Mutations in a nanobody against an SCP domain-containing protein from Rhodobacterales

Target sequence: MVRLTALMTAAVVALAACQPATPTAGTDGKPLSKVYKIGRNDAGKLQFRMLDSVNALRQAQGVAPVTLNPKLNAAAATHSRDMAAQNRPWHFGSDGSSPIDRVQRVGYTGQLVGENISESYETELETLGAWIEQPDTRRTIMSANAQDMGFSWHQESNGKIWWTMIMGNPSSTPLIPSANPSASRLVPDRVDNPEDTATDEQAETIVGTTG

Starting nanobody, numbered sequentially along the chain: EVQLVESGGGVVQPGGSLRLSCAASGFTFSEYDMYWYRQAAGIERELIASISNKDWIFYVKSVKGRFTISRDNSENTMYLQMNSLRAEDTGLYYCAKPDPEYKGPSSFRPDMKYYWGQGTLVTVSS

This is the structural model for those sequences.
């Protein structure tokens, strides 16, 4: 009796070392170990769901929709794999590439607007939620200069997902005026795009202003 | 309160060397990625090298193999060793600190906010 119980306890410990533990779902709705898995045939669906959700958010803010771009998808996929392979959540590639280099490398003739990355075990929509909550990643998603979107990922066998979203502008017109270094000293300095936004409105004015 | 002070610029002949320093204060230096940018006359600032808070290193192709970025967290200082200098390397060199680090999600944009130093001038001329 006791030896059988002890043997079962030892066997359970040994089997626990070799296989997943007992049932992973909580009895009260607490998820114990449910891992979100992206199916290999779901890539297009996931990209479209992300596009639709991004465009719903952009529309709510009065910003024009973006379209999926297969070259930007490819750049995003490659960088997601690189981050996973290196365990390196960083915008710079292990091959010495910046986000700008990767966009050019895939033959995208436009300009990079921005790249968002993250790593999580969560869905694409939860990832979008996290990006919208954070100001810097939100700015990339909501940029009026963005016209194209790429979105891709790489998921490891343990369920960890490395996400990459790329926003681009296919225009050959300069998107950013020459930087003015006089604004750079003791405050954050960046090349801002307010003129690109104003240029977009002026282009729209041709239609709205027959006078 | 964030301050970045570059030094070590000067005039050098082609093929020569310079070592730039960036002294940082007003933040916990060891927790942040740091960047070197340069600006030639009439051109936008360009990123040339980066070093992460975990010492991951990036170089643009035009400087890879010639420039070496490093950091000394005990001195709150980043360095750029520049060897085999060319006329095209002439410009104003800036160190940069990104805006507050956000854990998890990250964005890269050409128009990112950075804290910048005043720059140090490097002139490569014969």
């Amino acid at each position: 009796m006791v030896r059988l119980t002890a043997l079962m306890t030892a066997a359970v410990v040994a089997l626990a070392a070799c296989q997943p533990a007992t049932p992973t779902a909580g009895t009260d709705g607490k998820p114990l170990s449910k891992v979100y898995k992206i199916g290999r045939n779901d890539a297009g669906k996931l990209q479209f769901r992300m596009l639709d959700s991004v465009n719903a958010l952009r529309q709510a803010q009065g910003v024009a929709p973006v379209t999926l771009n297969p070259k930007l998808n490819a750049a995003a996929a490659t960088h997601s794999r690189d981050m996973a392979a290196q365990n390196r959540p960083w915008h710079f590639g292990s091959d010495g590439s910046s986000p700008i280099d990767r966009v050019q490398r895939v033959g995208y003739t436009g300009q990079l607007v921005g790249e968002n990355i993250s790593e999580s075990y969560e869905t694409e929509l939860e990832t979008l939620g996290a990006w919208i909550e954070q100001p810097d990643t939100r700015r990339t998603i909501m940029s009026a200069n963005a016209q194209d979107m790429g979105f891709s990922w790489h998921q490891e066998s343990n369920g960890k997902i490395w996400w990459t979203m790329i926003m681009g502008n296919p225009s050959s017109t300069p998107l950013i005026p020459s930087a003015n270094p006089s604004a750079s000293r003791l405050v954050p300095d960046r090349v801002d795009n307010p003129e690109d936004t104003a240029t977009d409105e002026q282009a729209e004015t041709i239609v709205g202003t027959t006078g | 309160e964030v301050q970045l002070v570059e030094s070590g610029g000067g005039v050098v002949q082609p093929g020569g060397s310079l070592r730039l320093s960036c002294a940082a204060s007003g933040f916990t230096f060891s927790e942040y990625d740091m960047y070197w940018y340069r600006q030639a006359a009439g051109i936008e600032r360009e990123l040339i090298a980066s070093i992460s808070n975990k010492d991951w290193i990036f170089y643009v192709k035009s400087v890879k193999g010639r420039f070496t970025i490093s950091r000394d967290n005990s001195e709150n200082t980043m360095y750029l060793q520049m060897n085999s200098l060319r006329a095209e390397d002439t410009g104003l060199y800036y160190c940069a600190k990104p805006d507050p680090e956000y854990k998890g999600p990250s964005s890269f944009r050409p128009d990112m906010k950075y804290y910048w130093g005043q720059g140090t001038l490097v002139t490569v001329s014969s």

All structures and effects on binding were a prediction model's estimates, and none was measured.

1. The S106T/S107I mutant's engagement with the target likely faded relative to the starting nanobody, which remained the template. In the binder's CDR3 loop, the Ser106 side chain had hydrogen-bonded to target His91, and that of Ser107 to target Asn116, Thr140 and the Glu115 backbone. Thr106 and Ile107 kept the main-chain bonds but lost these side-chain ones. Either that loss or the fit of adjacent β-branched residues may have been responsible, and the mutations could not be judged separately.

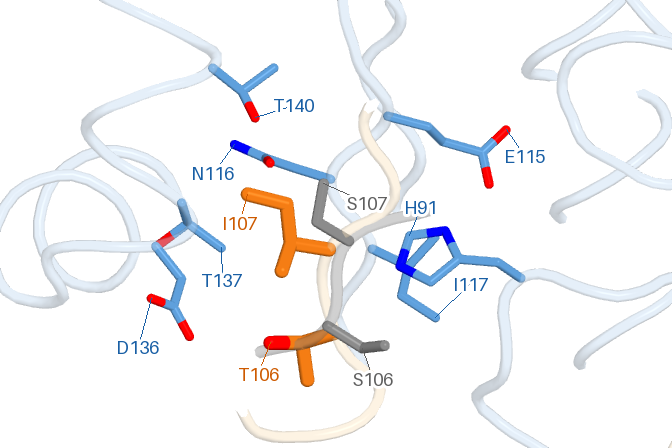
S106T/S107I near target His91, Glu115, Asn116 and Thr140, with old side chains in gray, new ones in orange and target residues in blue. Throughout, dashed lines are the polar contacts of just the one model drawn; only those that persist from model to model count as bonds in the text.

2. Model output for F58Y showed improved binding to the target, and this mutant became the template. In CDR2, Tyr58 lay against target Trp90, Phe92 and Gly96, as the phenylalanine had. The pose shifted, bringing binder Tyr102 against target Asp136. The added hydroxyl made no evident hydrogen bond to the target, so the benefit may have come from that repositioning.

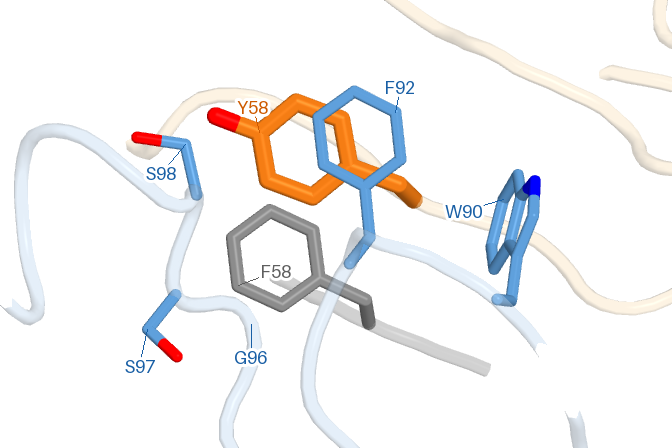
F58Y beside target Trp90, Phe92 and Gly96.

3. When F108R was introduced, the prediction was far looser binding, and the template was kept. Binder Phe108, in CDR3, had nestled among target His91, Pro99, Ile100 and Leu112 while its backbone bonded to that of target Glu115. With arginine there, the model could not place the nanobody reliably. This largely nonpolar pocket probably needed a ring and poorly accommodated a flexible, charged side chain.

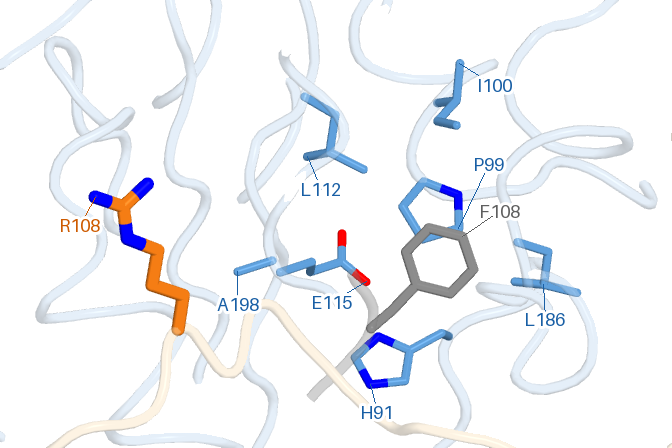
F108R laid onto the template's pose, with target His91, Pro99, Ile100 and Leu112.

4. Introduced into the binder, M112L gave a predicted affinity that was compromised, and it was dropped. Met112 in CDR3 had only grazed target Asp136, and the leucine made no lasting contact with the target. The pose shifted, but so small a change in contacts did not explain the result.

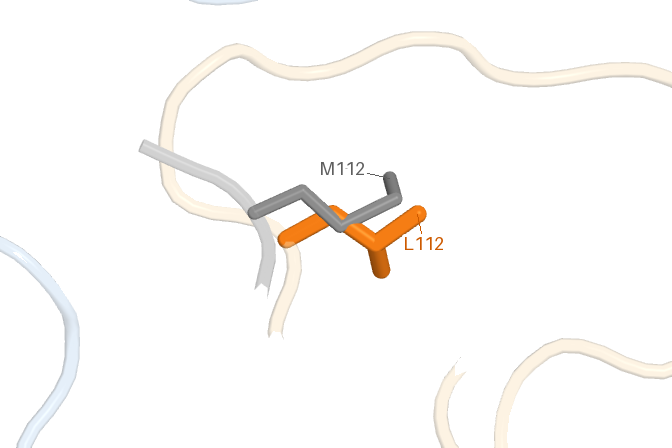
M112L with the template laid onto the mutant's pose and no target residue close enough to draw.

5. Next, P100D/P110V was examined. Modelled binding was enhanced, and both CDR3 mutations entered the template. Binder Pro110 had touched only target Leu112, whereas Val110 also reached target Ile100 and Val113 and formed a main-chain hydrogen bond with Val113. Proline lacks an amide hydrogen, so valine plausibly allowed pairing with this target strand while covering more nonpolar surface. Binder position 100 had no stable target contact before or after, although an indirect contribution could not be excluded.

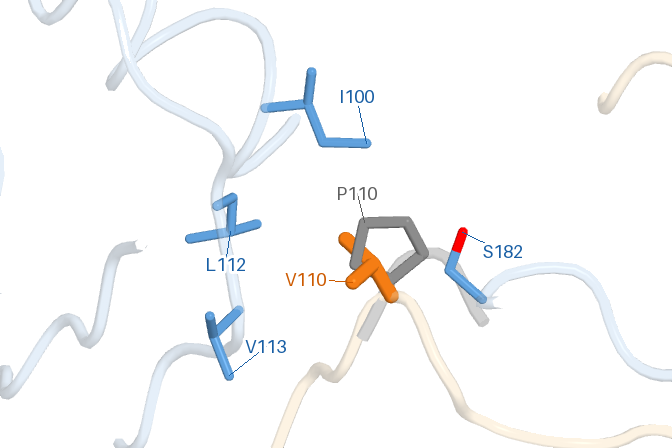
P110V near target Ile100, Leu112 and Val113, with the template laid onto the mutant's pose.

6. The V110T change was computed to be about neutral for binding, so valine stayed. Binder Thr110 retained the main-chain bond to target Val113 and the contact with Leu112. It gave up packing against target Ile100 and Val113, but its hydroxyl bonded to the backbone of Leu112 and Val113. The polar gains apparently offset the nonpolar losses.

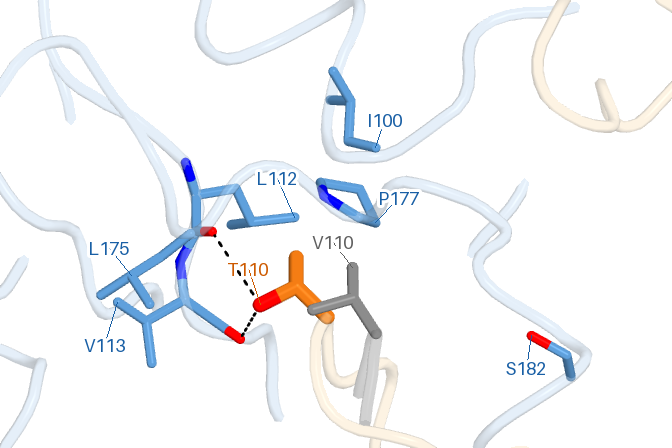
V110T beside target Ile100, Leu112 and Val113.

7. The Y35F mutant's engagement with the target likely remained steady, and the template was unchanged. Tyr35 in CDR1 had rested against target Phe92, which the phenylalanine only brushed. The hydroxyl and the closer contact therefore seemed to contribute little.

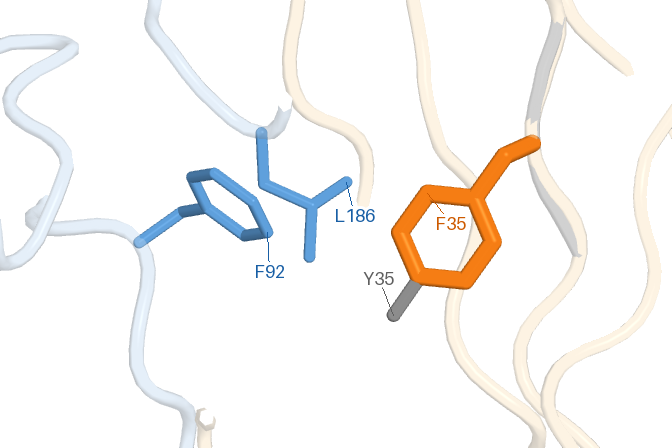
Y35F near target Phe92 and Leu186, with the template laid onto the mutant's pose.

8. For S50H, the model indicated impaired binding, and the mutation was not kept. Ser50 in CDR2 had sat against target Trp90, and histidine reached target Phe92 as well. However, the pose shifted, binder Asp33 lost its hydrogen bond to Trp90, and binder Tyr35 and Leu47 came away from Phe92. The larger ring probably crowded a surface that its neighbours already fitted.

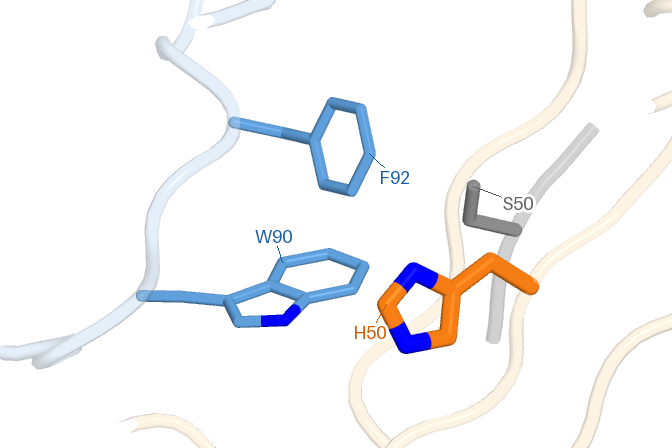
S50H beside target Trp90 and Phe92.

9. With S107Y introduced, predicted binding held steady, and the template kept serine. Binder Tyr107 preserved the backbone bond to target His91 and the packing against Asp136 and Thr137, but lacked serine's bonds to target Glu115, Asn116 and Thr140. Also lost were binder Glu101's salt bridge to target Arg139, binder Tyr102's contact with Asp136 and binder Ser106's backbone bond to His91, while binder Asp100 approached the like-charged Asp136. These contacts did not explain the neutral result, which suggested that Ser107's side-chain bonds were dispensable.

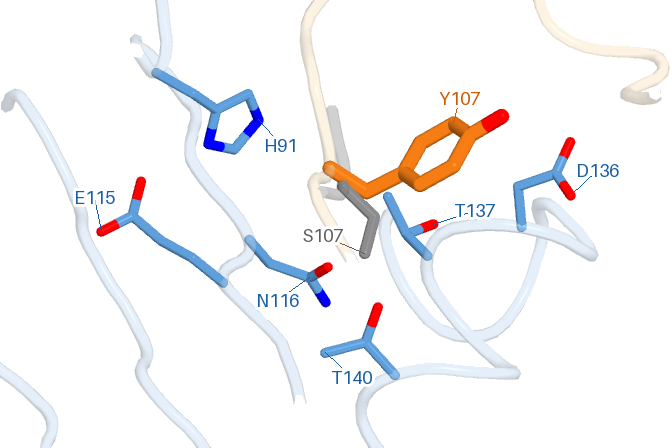
S107Y among target His91, Asn116, Asp136, Thr137 and Thr140.

10. Placed in the template, F108G gave a computed affinity that was severely compromised, and it was discarded. Glycine removed the ring that had lain among target His91, Phe92, Pro99, Ile100 and Leu112, and no dependable binding mode emerged. An empty pocket and a more flexible loop were plausible causes. Together with the arginine result, this pointed to binder position 108 as an anchor.

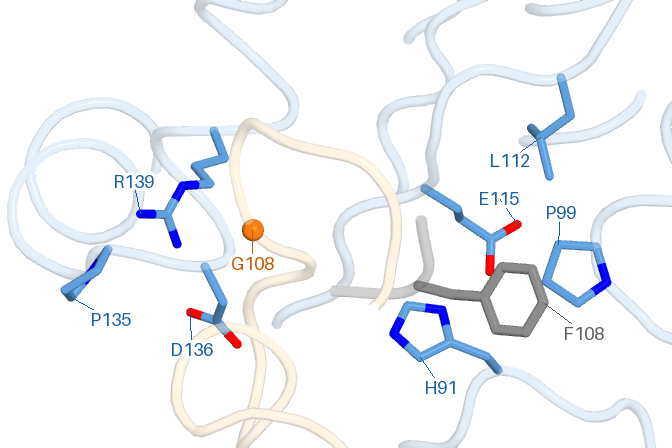
F108G laid onto the template's pose, with target His91, Pro99, Leu112 and Glu115.

11. Here Y102M/F108G was examined. Predicted binding was greatly diminished, and neither mutation was retained. The binder lost both the Tyr102 ring that had met target Asp136 and the Phe108 anchor, and its placement was again uncertain. F108G alone had done similar damage, so Y102M evidently offered no rescue, though its own effect remained unknown.

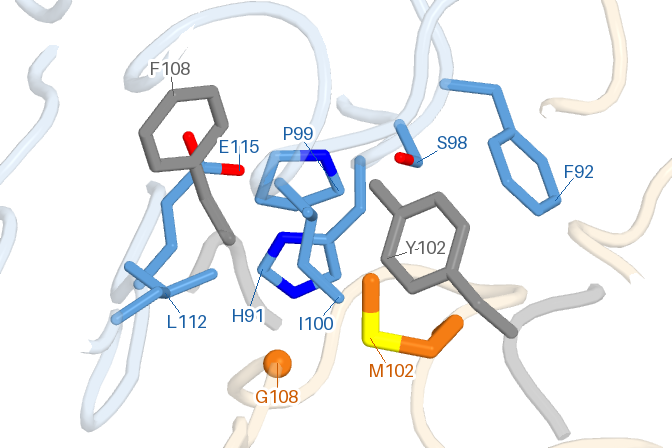
Y102M/F108G with target His91, Phe92, Pro99, Ile100 and Leu112.

12. The S107A/F108W change helped binding in the model, and this mutant became the template. Binder Trp108 occupied the same pocket of target His91, Phe92, Pro99, Ile100 and Leu112 and kept the main-chain bond to Glu115. Binder Ala107 shed serine's side-chain bonds but still met target Asp136 and Thr137, with its backbone bonded to His91. The larger indole may have filled the pocket more completely, but neither mutation was tested alone.

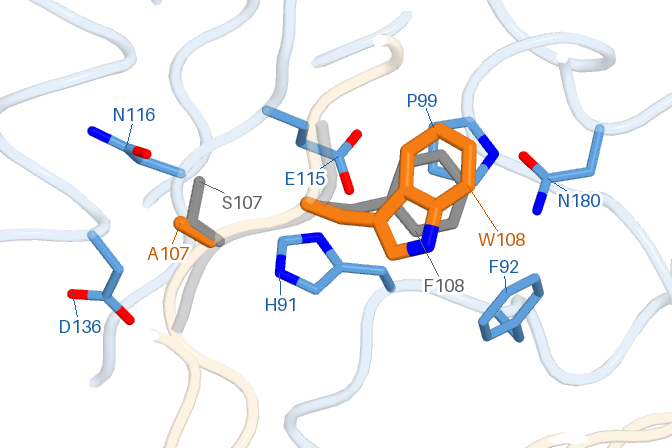
S107A/F108W near target His91, Phe92, Pro99, Glu115 and Asp136.

13. The R109S mutant's engagement with the target likely stayed about the same, and arginine remained in the template. Arg109 in CDR3 had stretched across target Gly114, Arg139 and Thr140 and bonded to the Asp136 backbone. Serine only skimmed target Val113 and Gly114. Relief of the repulsion from target Arg139 may have balanced the lost contacts.

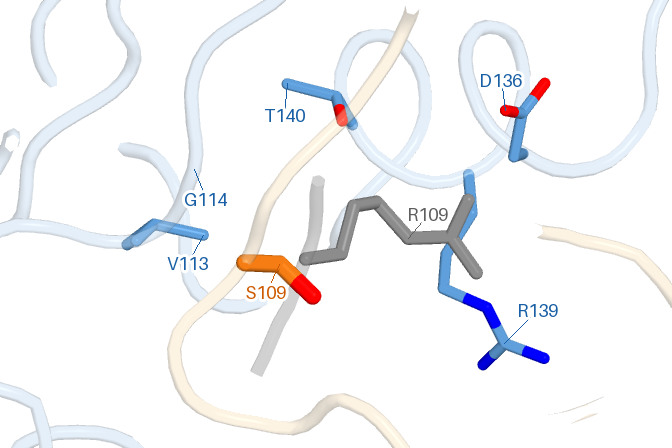
R109S beside target Val113, Gly114, Asp136 and Arg139.

14. Introduced together, R109N/Y114R gave an expected affinity that was conserved, and the template stood. Binder Asn109 hydrogen-bonded to target Thr140 and the Asp136 backbone without placing a positive charge beside target Arg139. Further along CDR3, Tyr114 had leaned on target Ala183, whereas Arg114 found no consistent partner. The nanobody adopted a different pose, which made any trade between these mutations hard to read.

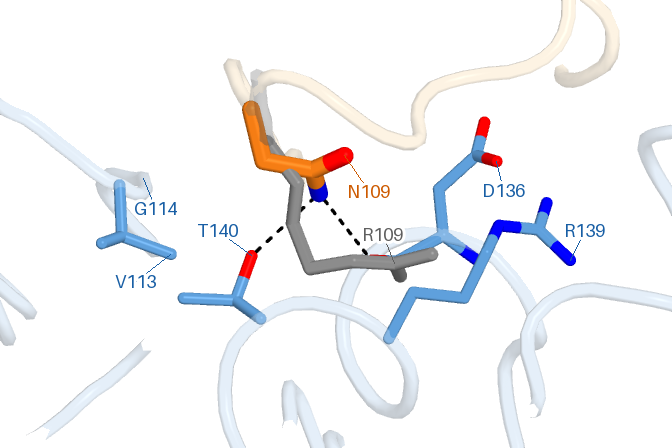
R109N beside target Asp136, Arg139 and Thr140.

15. When G104P/Y114F was introduced, the model predicted tighter binding, and both mutations were carried forward. In CDR3, Pro104 lightly touched target Asp136, where glycine had made no persistent contact. Binder Phe114 lost tyrosine's contact with target Ala183, and binder Pro105 lost a backbone bond to target His91. The contacts did not account for the gain. Proline may have stiffened the loop in a suitable shape, but its effect was not isolated.

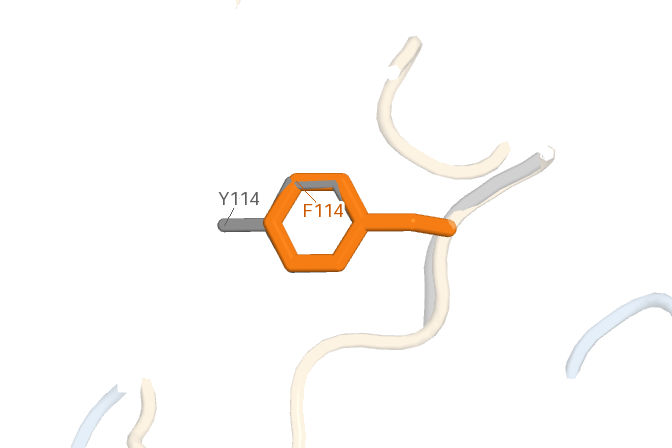
Y114F with the template laid onto the mutant's pose and no target residue near enough to show.

The best design carried F58Y/P100D/G104P/S107A/F108W/P110V/Y114F. It was predicted to bind far better than the starting nanobody, with a confidently modelled interface.

Final sequence: EVQLVESGGGVVQPGGSLRLSCAASGFTFSEYDMYWYRQAAGIERELIASISNKDWIYYVKSVKGRFTISRDNSENTMYLQMNSLRAEDTGLYYCAKPDDEYKPPSAWRVDMKFYWGQGTLVTVSS

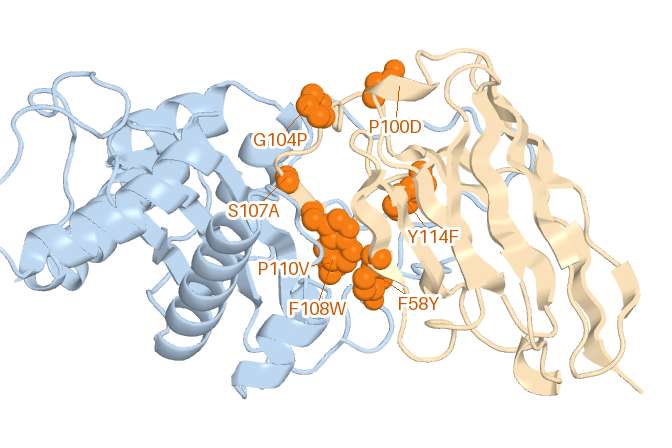
The whole final complex, with the target in pale blue, the binder in pale orange and side chains that differ from the start as orange spheres.

Above all, the predictions favored a large aromatic residue at binder position 108, seated among target His91, Phe92, Pro99, Ile100 and Leu112. Phenylalanine served, and tryptophan did better when paired with Ala107. Around this anchor, binder positions 106, 108 and 110 made main-chain bonds to target Ile117, Glu115 and Val113, respectively, with valine or threonine suiting position 110. A second patch enclosed target Trp90 and Phe92 with binder Asp33, Tyr35, Leu47, Ser50, Ser52, Trp56 and Tyr58. There the model preferred tyrosine to phenylalanine at 58 and the small serine at 50.

Binder positions 35, 107 and 109 tolerated the single mutations tried, even when contacts were lost. The predictions argued most strongly against arginine or glycine at 108, and also disfavored histidine at 50, leucine at 112 and the combination of Thr106 with Ile107.